Client: How does a nanobody grip a surface where hydrophobic side chains lie beside glutamates and exposed backbone? Covering the former is favorable, but burying polar groups costs them their water. The target is a DUF4440 domain-containing protein from Alphaproteobacteria.

Target: MDDDRVWNFETGLWKASEERYHERVDPECIMALSHAPYLFQGEAAVEAVTGTPEWDEVSFSNRSISRPQEGLIVVGYEVDAHKGDTRFRAACTSVYRRIEHEEWTVVQHAQIARDMADAG

Starting nanobody: EVQLVESGGRLVRTGGSLRLSCAASGFTFSILAMGWFRQAPGKEREVVAAIASRGGTTWHADSVKGRFTISRDNAKNTVYLQMNSLKPEDTAVYYCAAATGAFSGPNGYDYWGQGTQVTVSS

Structure prediction before any mutation:
Amino acid sequence: MDDDRVWNFETGLWKASEERYHERVDPECIMALSHAPYLFQGEAAVEAVTGTPEWDEVSFSNRSISRPQEGLIVVGYEVDAHKGDTRFRAACTSVYRRIEHEEWTVVQHAQIARDMADAG
Amino acid sequence: EVQLVESGGRLVRTGGSLRLSCAASGFTFSILAMGWFRQAPGKEREVVAAIASRGGTTWHADSVKGRFTISRDNAKNTVYLQMNSLKPEDTAVYYCAAATGAFSGPNGYDYWGQGTQVTVSS
């Protein structure tokens, strides 16, 4: 999977209004998020992609791709997402594995929230 | 319209037990997790316990581990907080909250109930 397709896939996770992106989350996926219960796996990790609201704008910076072995892609980036007056910034990682020829799934995602604008 | 409604808060004595309920309604999209938060006078709101909507993963703050248990009834879209061995320091307004996705909000919990008062007397 070339670099442009990797970043298109990652952007799709953030704009999960499209039904197809839940199919790209591996049933063995583990996600670590900045909010309790913090660890989400299996069906919960699949559910994480289908959330709302839909972001108006999503941009990535400080992007990095590692291919430590055939069939394995690791990405790191900073996200900046906007919806109306709401802004979300985080440092993120994802891991992709190839399951068949030209078929890739996400098996890991992690977020470290960079904003202090929480409930309160 | 989206609603979270807490119930069950009341005055109890130290060492007593209490069960809080939170009913979620009006969601047209998936809920990733639900949680209980509390805020004592003059203190910041803190997470007490949370439960994933699927897979049964739970988390409890160290201050309540072994005393409080979060659970949910998926058929009724309701979460509960069983509170045992209550202490005066558990006195707070308890809030139910919902997180809708990994990619949907700055702190994950965007939907909040009105709160229910729990008071633990000496």
């Amino acid at each position: 999977m070339d670099d442009d397709r990797v970043w298109n896939f990652e952007t799709g996770l953030w704009k999960a209004s499209e039904e197809r992106y839940h199919e790209r989350v591996d049933p063995e996926c583990i996600m670590a998020l900045s909010h309790a219960p913090y660890l989400f796996q299996g069906e919960a990790a699949v559910e994480a992609v289908t959330g709302t609201p839909e972001w108006d704008e999503v941009s990535f910076s400080n992007r990095s791709i590692s291919r430590p072995q055939e069939g394995l892609i690791v990405v790191g980036y900073e996200v900046d997402a906007h919806k109306g007056d709401t802004r979300f910034r985080a440092a993120c990682t994802s891991v992709y594995r190839r399951i068949e020829h030209e078929e890739w799934t996400v098996v890991q995602h992690a977020q470290i929230a960079r904003d202090m604008a929480d409930a309160g | 319209e989206v609603q979270l409604v807490e119930s069950g808060g009341r005055l109890v004595r130290t060492g007593g037990s209490l069960r809080l309920s939170c009913a979620a309604s009006g969601f047209t999209f998936s809920i990733l997790a639900m949680g209980w938060f509390r805020q004592a006078p003059g203190k910041e709101r803190e997470v007490v316990a949370a439960i994933a909507s699927r897979g049964g993963t739970t988390w409890h703050a160290d201050s309540v581990k072994g005393r409080f248990t979060i659970s949910r009834d998926n058929a009724k879209n309701t979460v509960y907080l069983q509170m045992n061995s209550l202490k005066p320091e558990d006195t707070a307004v308890y809030y139910c909250a919902a997180a809708t996705g990994a990619f949907s909000g700055p702190n994950g919990y965007d939907y909040w109930g009105q709160g229910t008062q729990v008071t633990v007397s000496s």

Consultant: We can weigh that trade by mutating the binder. Every structure and outcome here is a computed prediction, with no binding measurements behind it.

Client: Take I31H/R54N/W59L/P106M. Binder Ile31 grazes target Glu47, Arg54 meets target Glu43 and salt-bridges Glu47, Trp59 covers target Ala36, Pro37 and Tyr38, and Pro106 touches target Phe88. Can this variant out-bind the start?

Consultant: No, it is predicted to fall short, so the start stays. Binder His31 and Met106 engage target Glu47 and Asp118, but Asn54 loses the salt bridge, Leu59 loses target Ala36, and binder Leu32 leaves target Phe40 and Ala48. Any of these losses could be responsible.

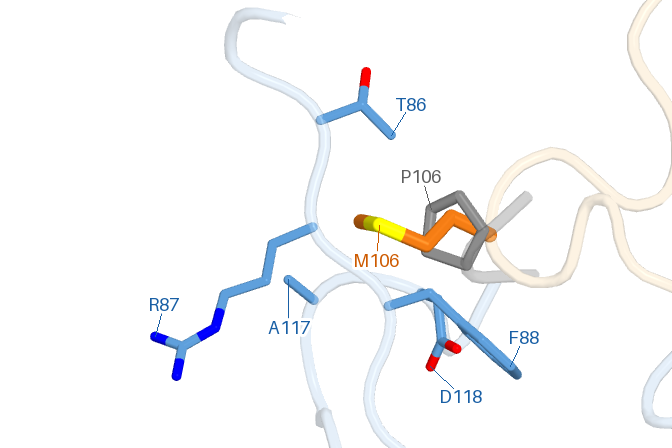
P106M near target Phe88 and Asp118, with the old side chain gray, the new one orange and target residues blue. Here and below, any dashes link polar atoms that lie close in one sampled model; a bond that most other predictions lack is treated as absent in the text.

Client: In CDR2, binder Ala52 rests on target Phe40. Does A52D weaken the hold?

Consultant: No, the modelled hold becomes firmer, and A52D is kept. Asp52 touches target Phe40 and Ala44, while binder Thr57 gains target Pro37 and Leu39. With no salt bridge appearing, a better-seated loop is the likelier explanation.

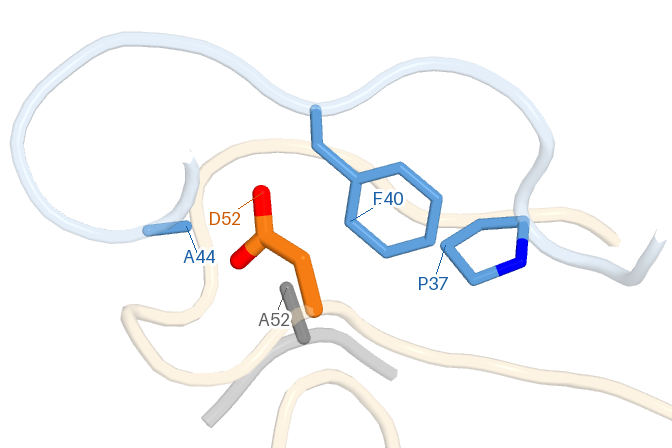
A52D beside target Pro37, Phe40 and Ala44.

Client: In CDR3, binder Tyr109 lies against target His35 and Ala36, hydrogen-bonding to the latter's backbone. Does Y109M retain less affinity than the best design so far?

Consultant: Yes, it is predicted to retain less and is dropped. Met109 only brushes target Ala36, probably because it offers neither the flat ring nor the hydroxyl.

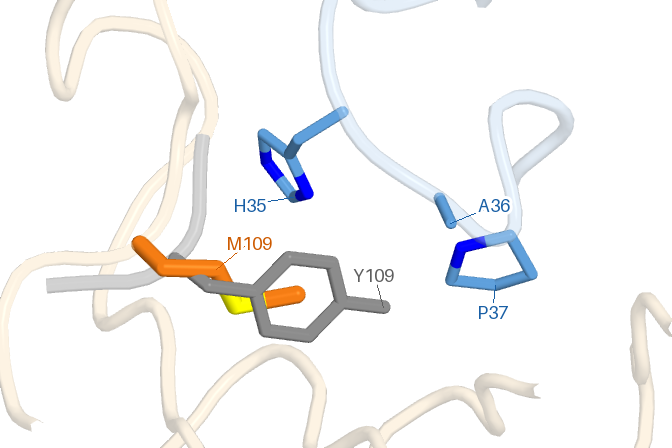
Y109M beside target His35, Ala36 and Pro37.

Client: Binder Ser30 now touches target Glu47, and Pro106 target Thr86. Ile51 skims target Pro37, and Asn107 target His35 and Met116. How does S30H/I51Y/P106I/N107Y stack up?

Consultant: Far behind the A52D design in predicted binding. His30 keeps target Glu47, but the new tyrosines and Ile106 make only glancing contact, and binder Ala102 loses its backbone hydrogen bond to target Gln111. The added bulk may shift CDR3, though no single mutation can be blamed.

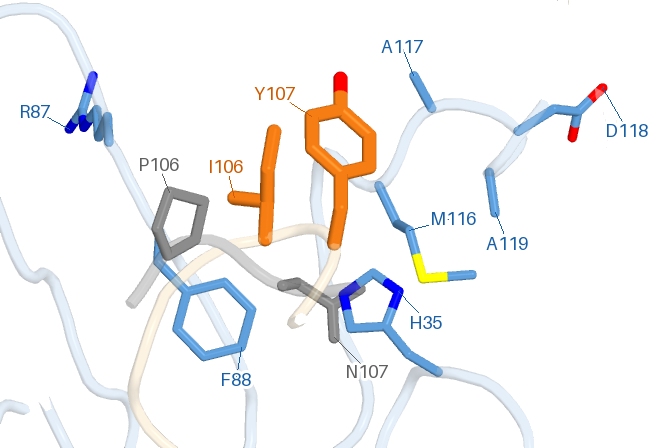
P106I/N107Y near target His35, Phe88 and Met116.

Client: Binder Phe103 nestles among target Leu13, Trp14, Val49 and His109, its backbone bonded to Trp55. Binder Phe29 touches target Thr52, while Pro106 and Tyr109 sit as before. Can F29T/F103L/P106W/Y109M out-bind the best design so far?

Consultant: No, it is predicted to fall far short. Its placement is too uncertain to read contacts from. Y109M is already unfavorable alone, and shrinking Phe103 may compound the damage.

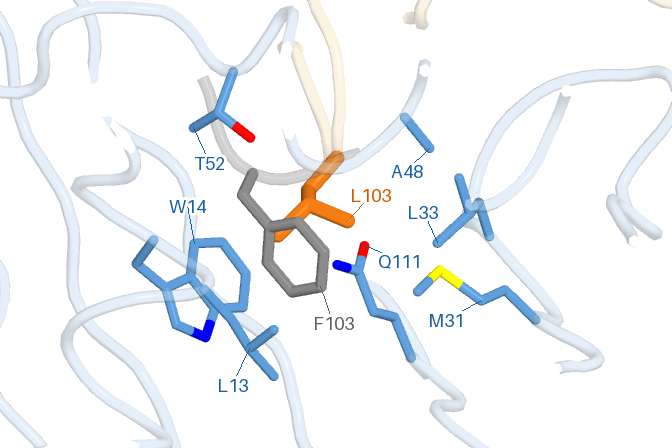
F103L among target Leu13, Trp14, Met31 and Leu33.

Client: Binder Gly108 just reaches target His35. Does G108S loosen the grip?

Consultant: No, the computed grip is about the same, so glycine stays. Ser108 leans on target His35 and hydrogen-bonds to it, but that bond may only repay the cost of displacing water.

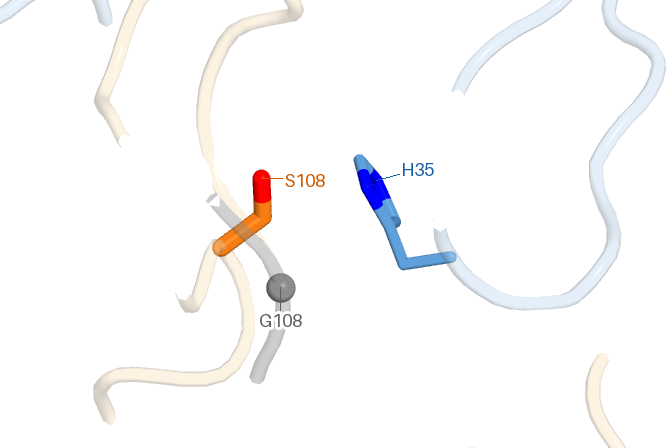
G108S beside target His35.

Client: F29M/D52N/F103H changes the binder residues on target Thr52, on Phe40 and Ala44, and in the Leu13 pocket, respectively. Does it retain less affinity?

Consultant: Yes, the prediction is less, so it is set aside. Met29 has no lasting contact, while Asn52 keeps both partners. His103 touches target Trp14 and Thr52 and hydrogen-bonds to Gln111, but gives up Leu13, Val49 and His109. A polar ring plausibly suits this greasy pocket poorly, though the other mutations may contribute.

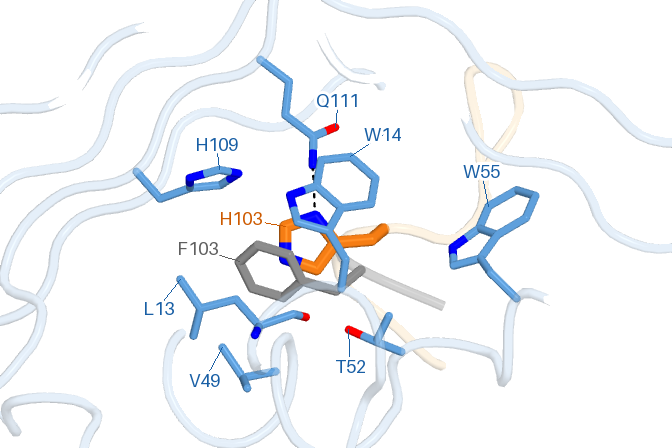
F103H among target Trp14, Thr52 and Gln111.

Client: Back to binder Tyr109, on target His35 and Ala36. How does Y109V compare with the best design so far?

Consultant: Far behind in the prediction, with no reliable bound arrangement. Short, branched valine presumably cannot reach where tyrosine does. We still carry only A52D.

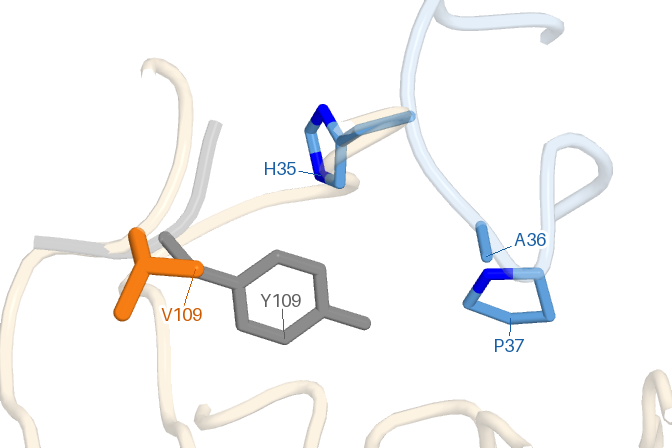
Y109V laid onto the earlier design's pose, near target His35, Ala36 and Pro37.

Client: Binder Arg54 salt-bridges target Glu43 and Glu47, Gly55 has no stable partner, and Ala99 grazes target His35. Can R54Y/G55E/A99M out-bind that design?

Consultant: Yes, it is predicted to, and all three are carried forward. Tyr54 lies along target Glu43, Ala44 and Glu47. Glu55 touches target Gly42 and hydrogen-bonds to the Glu43 backbone, while Met99 reaches target His35 and Phe40. Together, these contacts seem to outweigh the lost salt bridges.

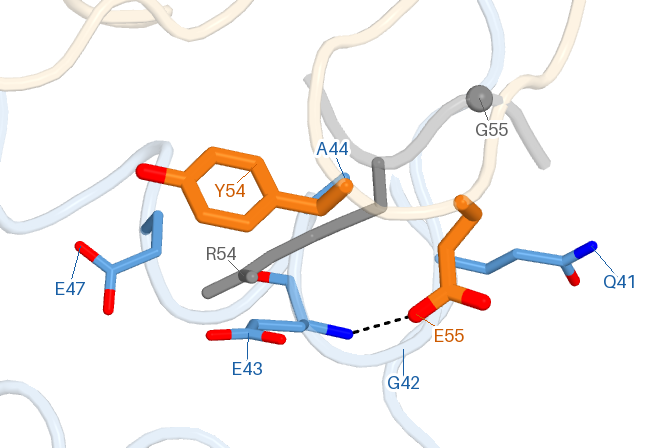
R54Y/G55E beside target Gly42, Glu43, Ala44 and Glu47.

Client: Binder Gly101 lightly contacts target Ala48 and Thr52. Does G101T reduce the hold?

Consultant: No, the expected hold is essentially unaffected, and the mutation is not kept. Thr101 hydrogen-bonds to the target's Ala48 backbone and touches Gly51, but binder Ser104 loses target Pro53, perhaps cancelling the gain.

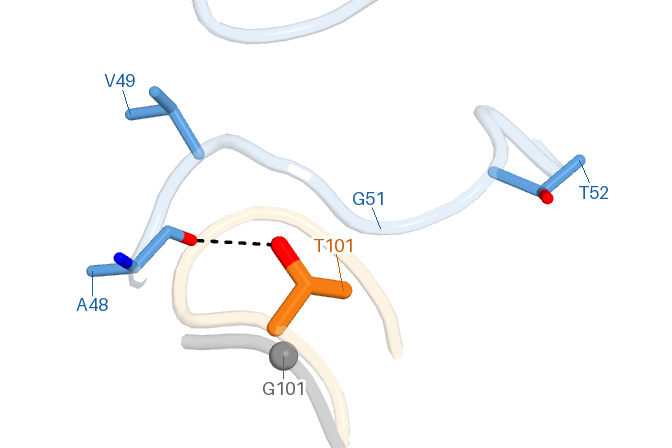
G101T beside target Ala48, Gly51 and Thr52.

Client: Binder Ser30 now lacks a steady partner, Ser104 touches target Pro53, and Pro106 meets target Thr86 and Phe88. The backbones of binder Pro106 and Gly108 bond to target His35. Does S30R/S104V/P106G/G108A retain less affinity?

Consultant: No, it has more predicted affinity and becomes the best design so far. Arg30 reaches target Glu47, Val104 and Ala108 settle against target His35, and Gly106 keeps the backbone bond. Binder Ala102 gains target Phe40 and a backbone bond to Thr52. CDR3 may fit more closely, and arginine suits the acidic helix, but the credit cannot be divided.

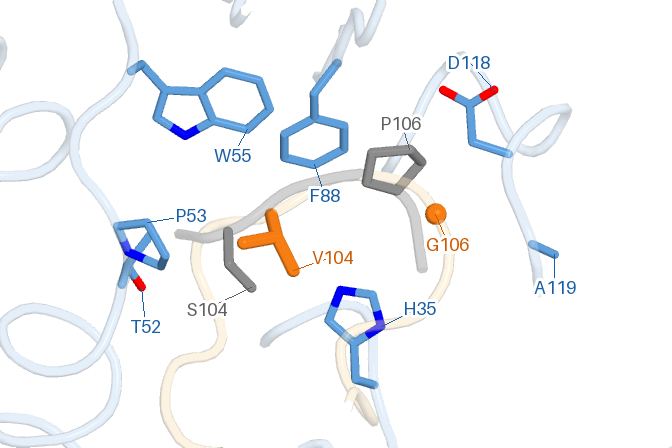
S104V/P106G near target His35, Pro53 and Phe88.

Client: With binder Arg30 on target Glu47, Met99 on target Phe40 and Gly106 bonded to target His35, how does R30I/M99F/G106M stack up?

Consultant: Behind on computed binding, so it is dropped. Ile30 scarcely reaches target Glu47, and Phe99 keeps target Phe40. Met106 gains target Trp55, Thr86 and Arg87 but loses the His35 bond, and binder Ala102 loses its new contacts. The extra reach may come at the expense of the loop's fit.

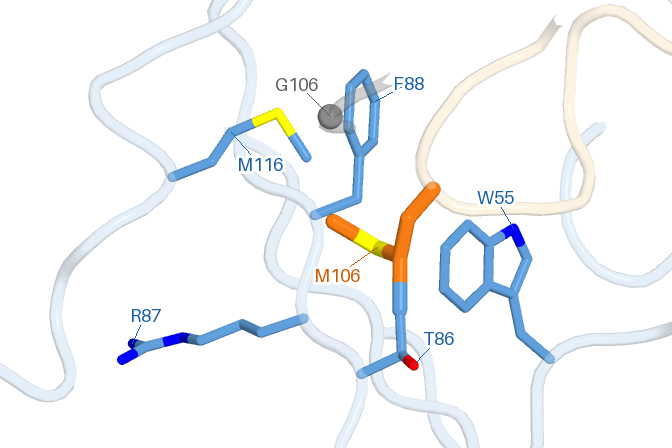
G106M near target Trp55, Thr86 and Arg87, with the old binder laid onto the new pose.

Client: Binder Tyr54 covers target Glu43, Ala44 and Glu47. Can Y54F out-bind the best design so far?

Consultant: Yes, in the prediction it can, and it is kept. Phe54 has the same partners, and binder Arg30 now salt-bridges target Glu47. The ring apparently does the packing, and removing the hydroxyl may free that glutamate to pair with arginine.

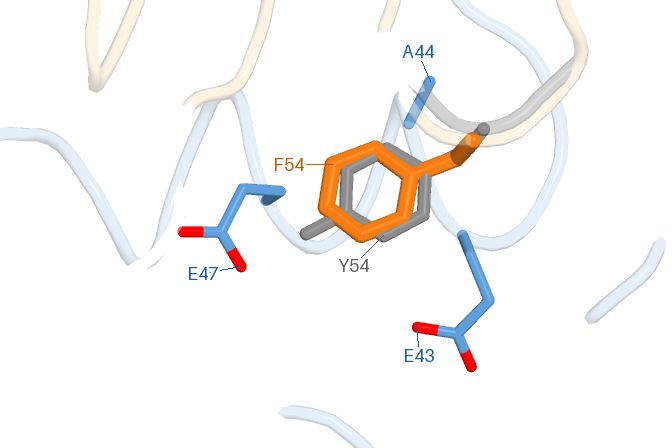
Y54F against target Glu43, Ala44 and Glu47.

Client: Binder Trp59 spans target Ala36, Pro37 and Tyr38. Does W59M weaken the hold?

Consultant: No, the modelled hold is about level, and tryptophan stays. Met59 keeps target Pro37 and Tyr38, while binder Tyr109 picks up packing against target Ala36. A flexible hydrophobic side chain seems sufficient here.

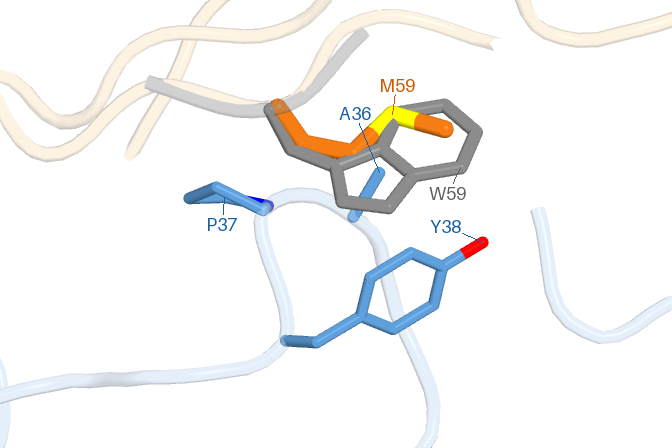
W59M beside target Ala36, Pro37 and Tyr38.

Client: Binder Phe54 lies on the acidic helix, Thr57 skims target Pro37, Leu39 and Gln41, and Phe103 fills its pocket, now including target Met31 and Leu33. Does F54A/T57W/F103I retain less affinity?

Consultant: Yes, far less by prediction, so it is discarded. Trp57 settles against target Leu39 and Gln41, but Ala54 keeps only target Ala44, and Ile103 merely brushes target Leu33, Ala48 and Gln111. Losing both phenyl rings probably outweighs anything tryptophan adds.

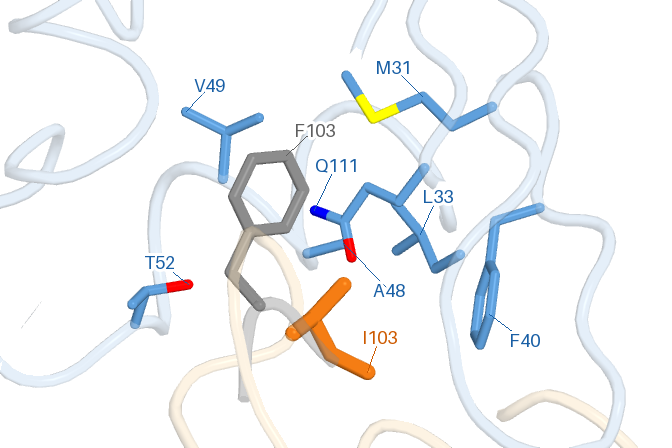
F103I near target Leu33, Ala48 and Gln111.

Client: Which design is best overall?

Consultant: The one carrying S30R/A52D/R54F/G55E/A99M/S104V/P106G/G108A. It is predicted to bind far better than the start, with a confidently modelled interface.

Its sequence: EVQLVESGGRLVRTGGSLRLSCAASGFTFRILAMGWFRQAPGKEREVVAAIDSFEGTTWHADSVKGRFTISRDNAKNTVYLQMNSLKPEDTAVYYCAAMTGAFVGGNAYDYWGQGTQVTVSS

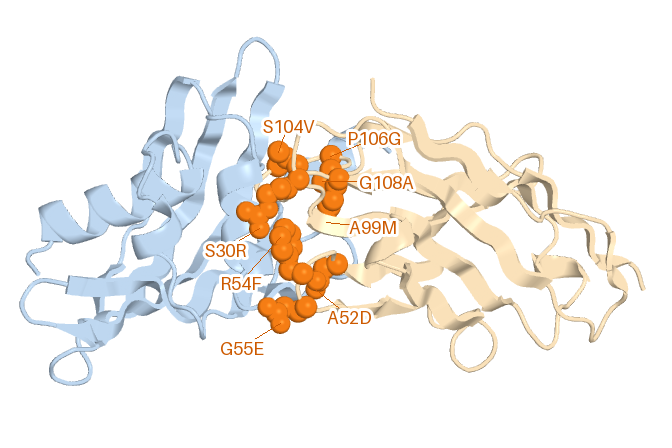
The whole final complex, with the target pale blue, the binder pale orange and side chains that differ from the start as orange spheres.

Client: What does this target want from a binder?

Consultant: The predictions favor aromatic rings at three binder positions. Phe103 fills the hydrophobic pocket around target Leu13, Trp14 and Val49, although its replacements all come with other mutations. Tyr109 bonds to the target's Ala36 backbone and beats methionine and valine. Phe54 lies along the acidic helix and beats tyrosine.

Around these, they favor binder Asp52 against target Ala44 and, as parts of combined changes, Arg30 by target Glu43 and Glu47, Met99 over target His35 and Phe40, and compact Val104, Gly106 and Ala108 in CDR3. Binder position 59 accepts tryptophan or methionine.

They argue against nonaromatic or polar replacements for Phe103 and against bulk at binder position 106, which appears only in losing combinations. Nor is an extra hydrogen bond enough by itself: at binder positions 101 and 108, it leaves predicted binding about where it was.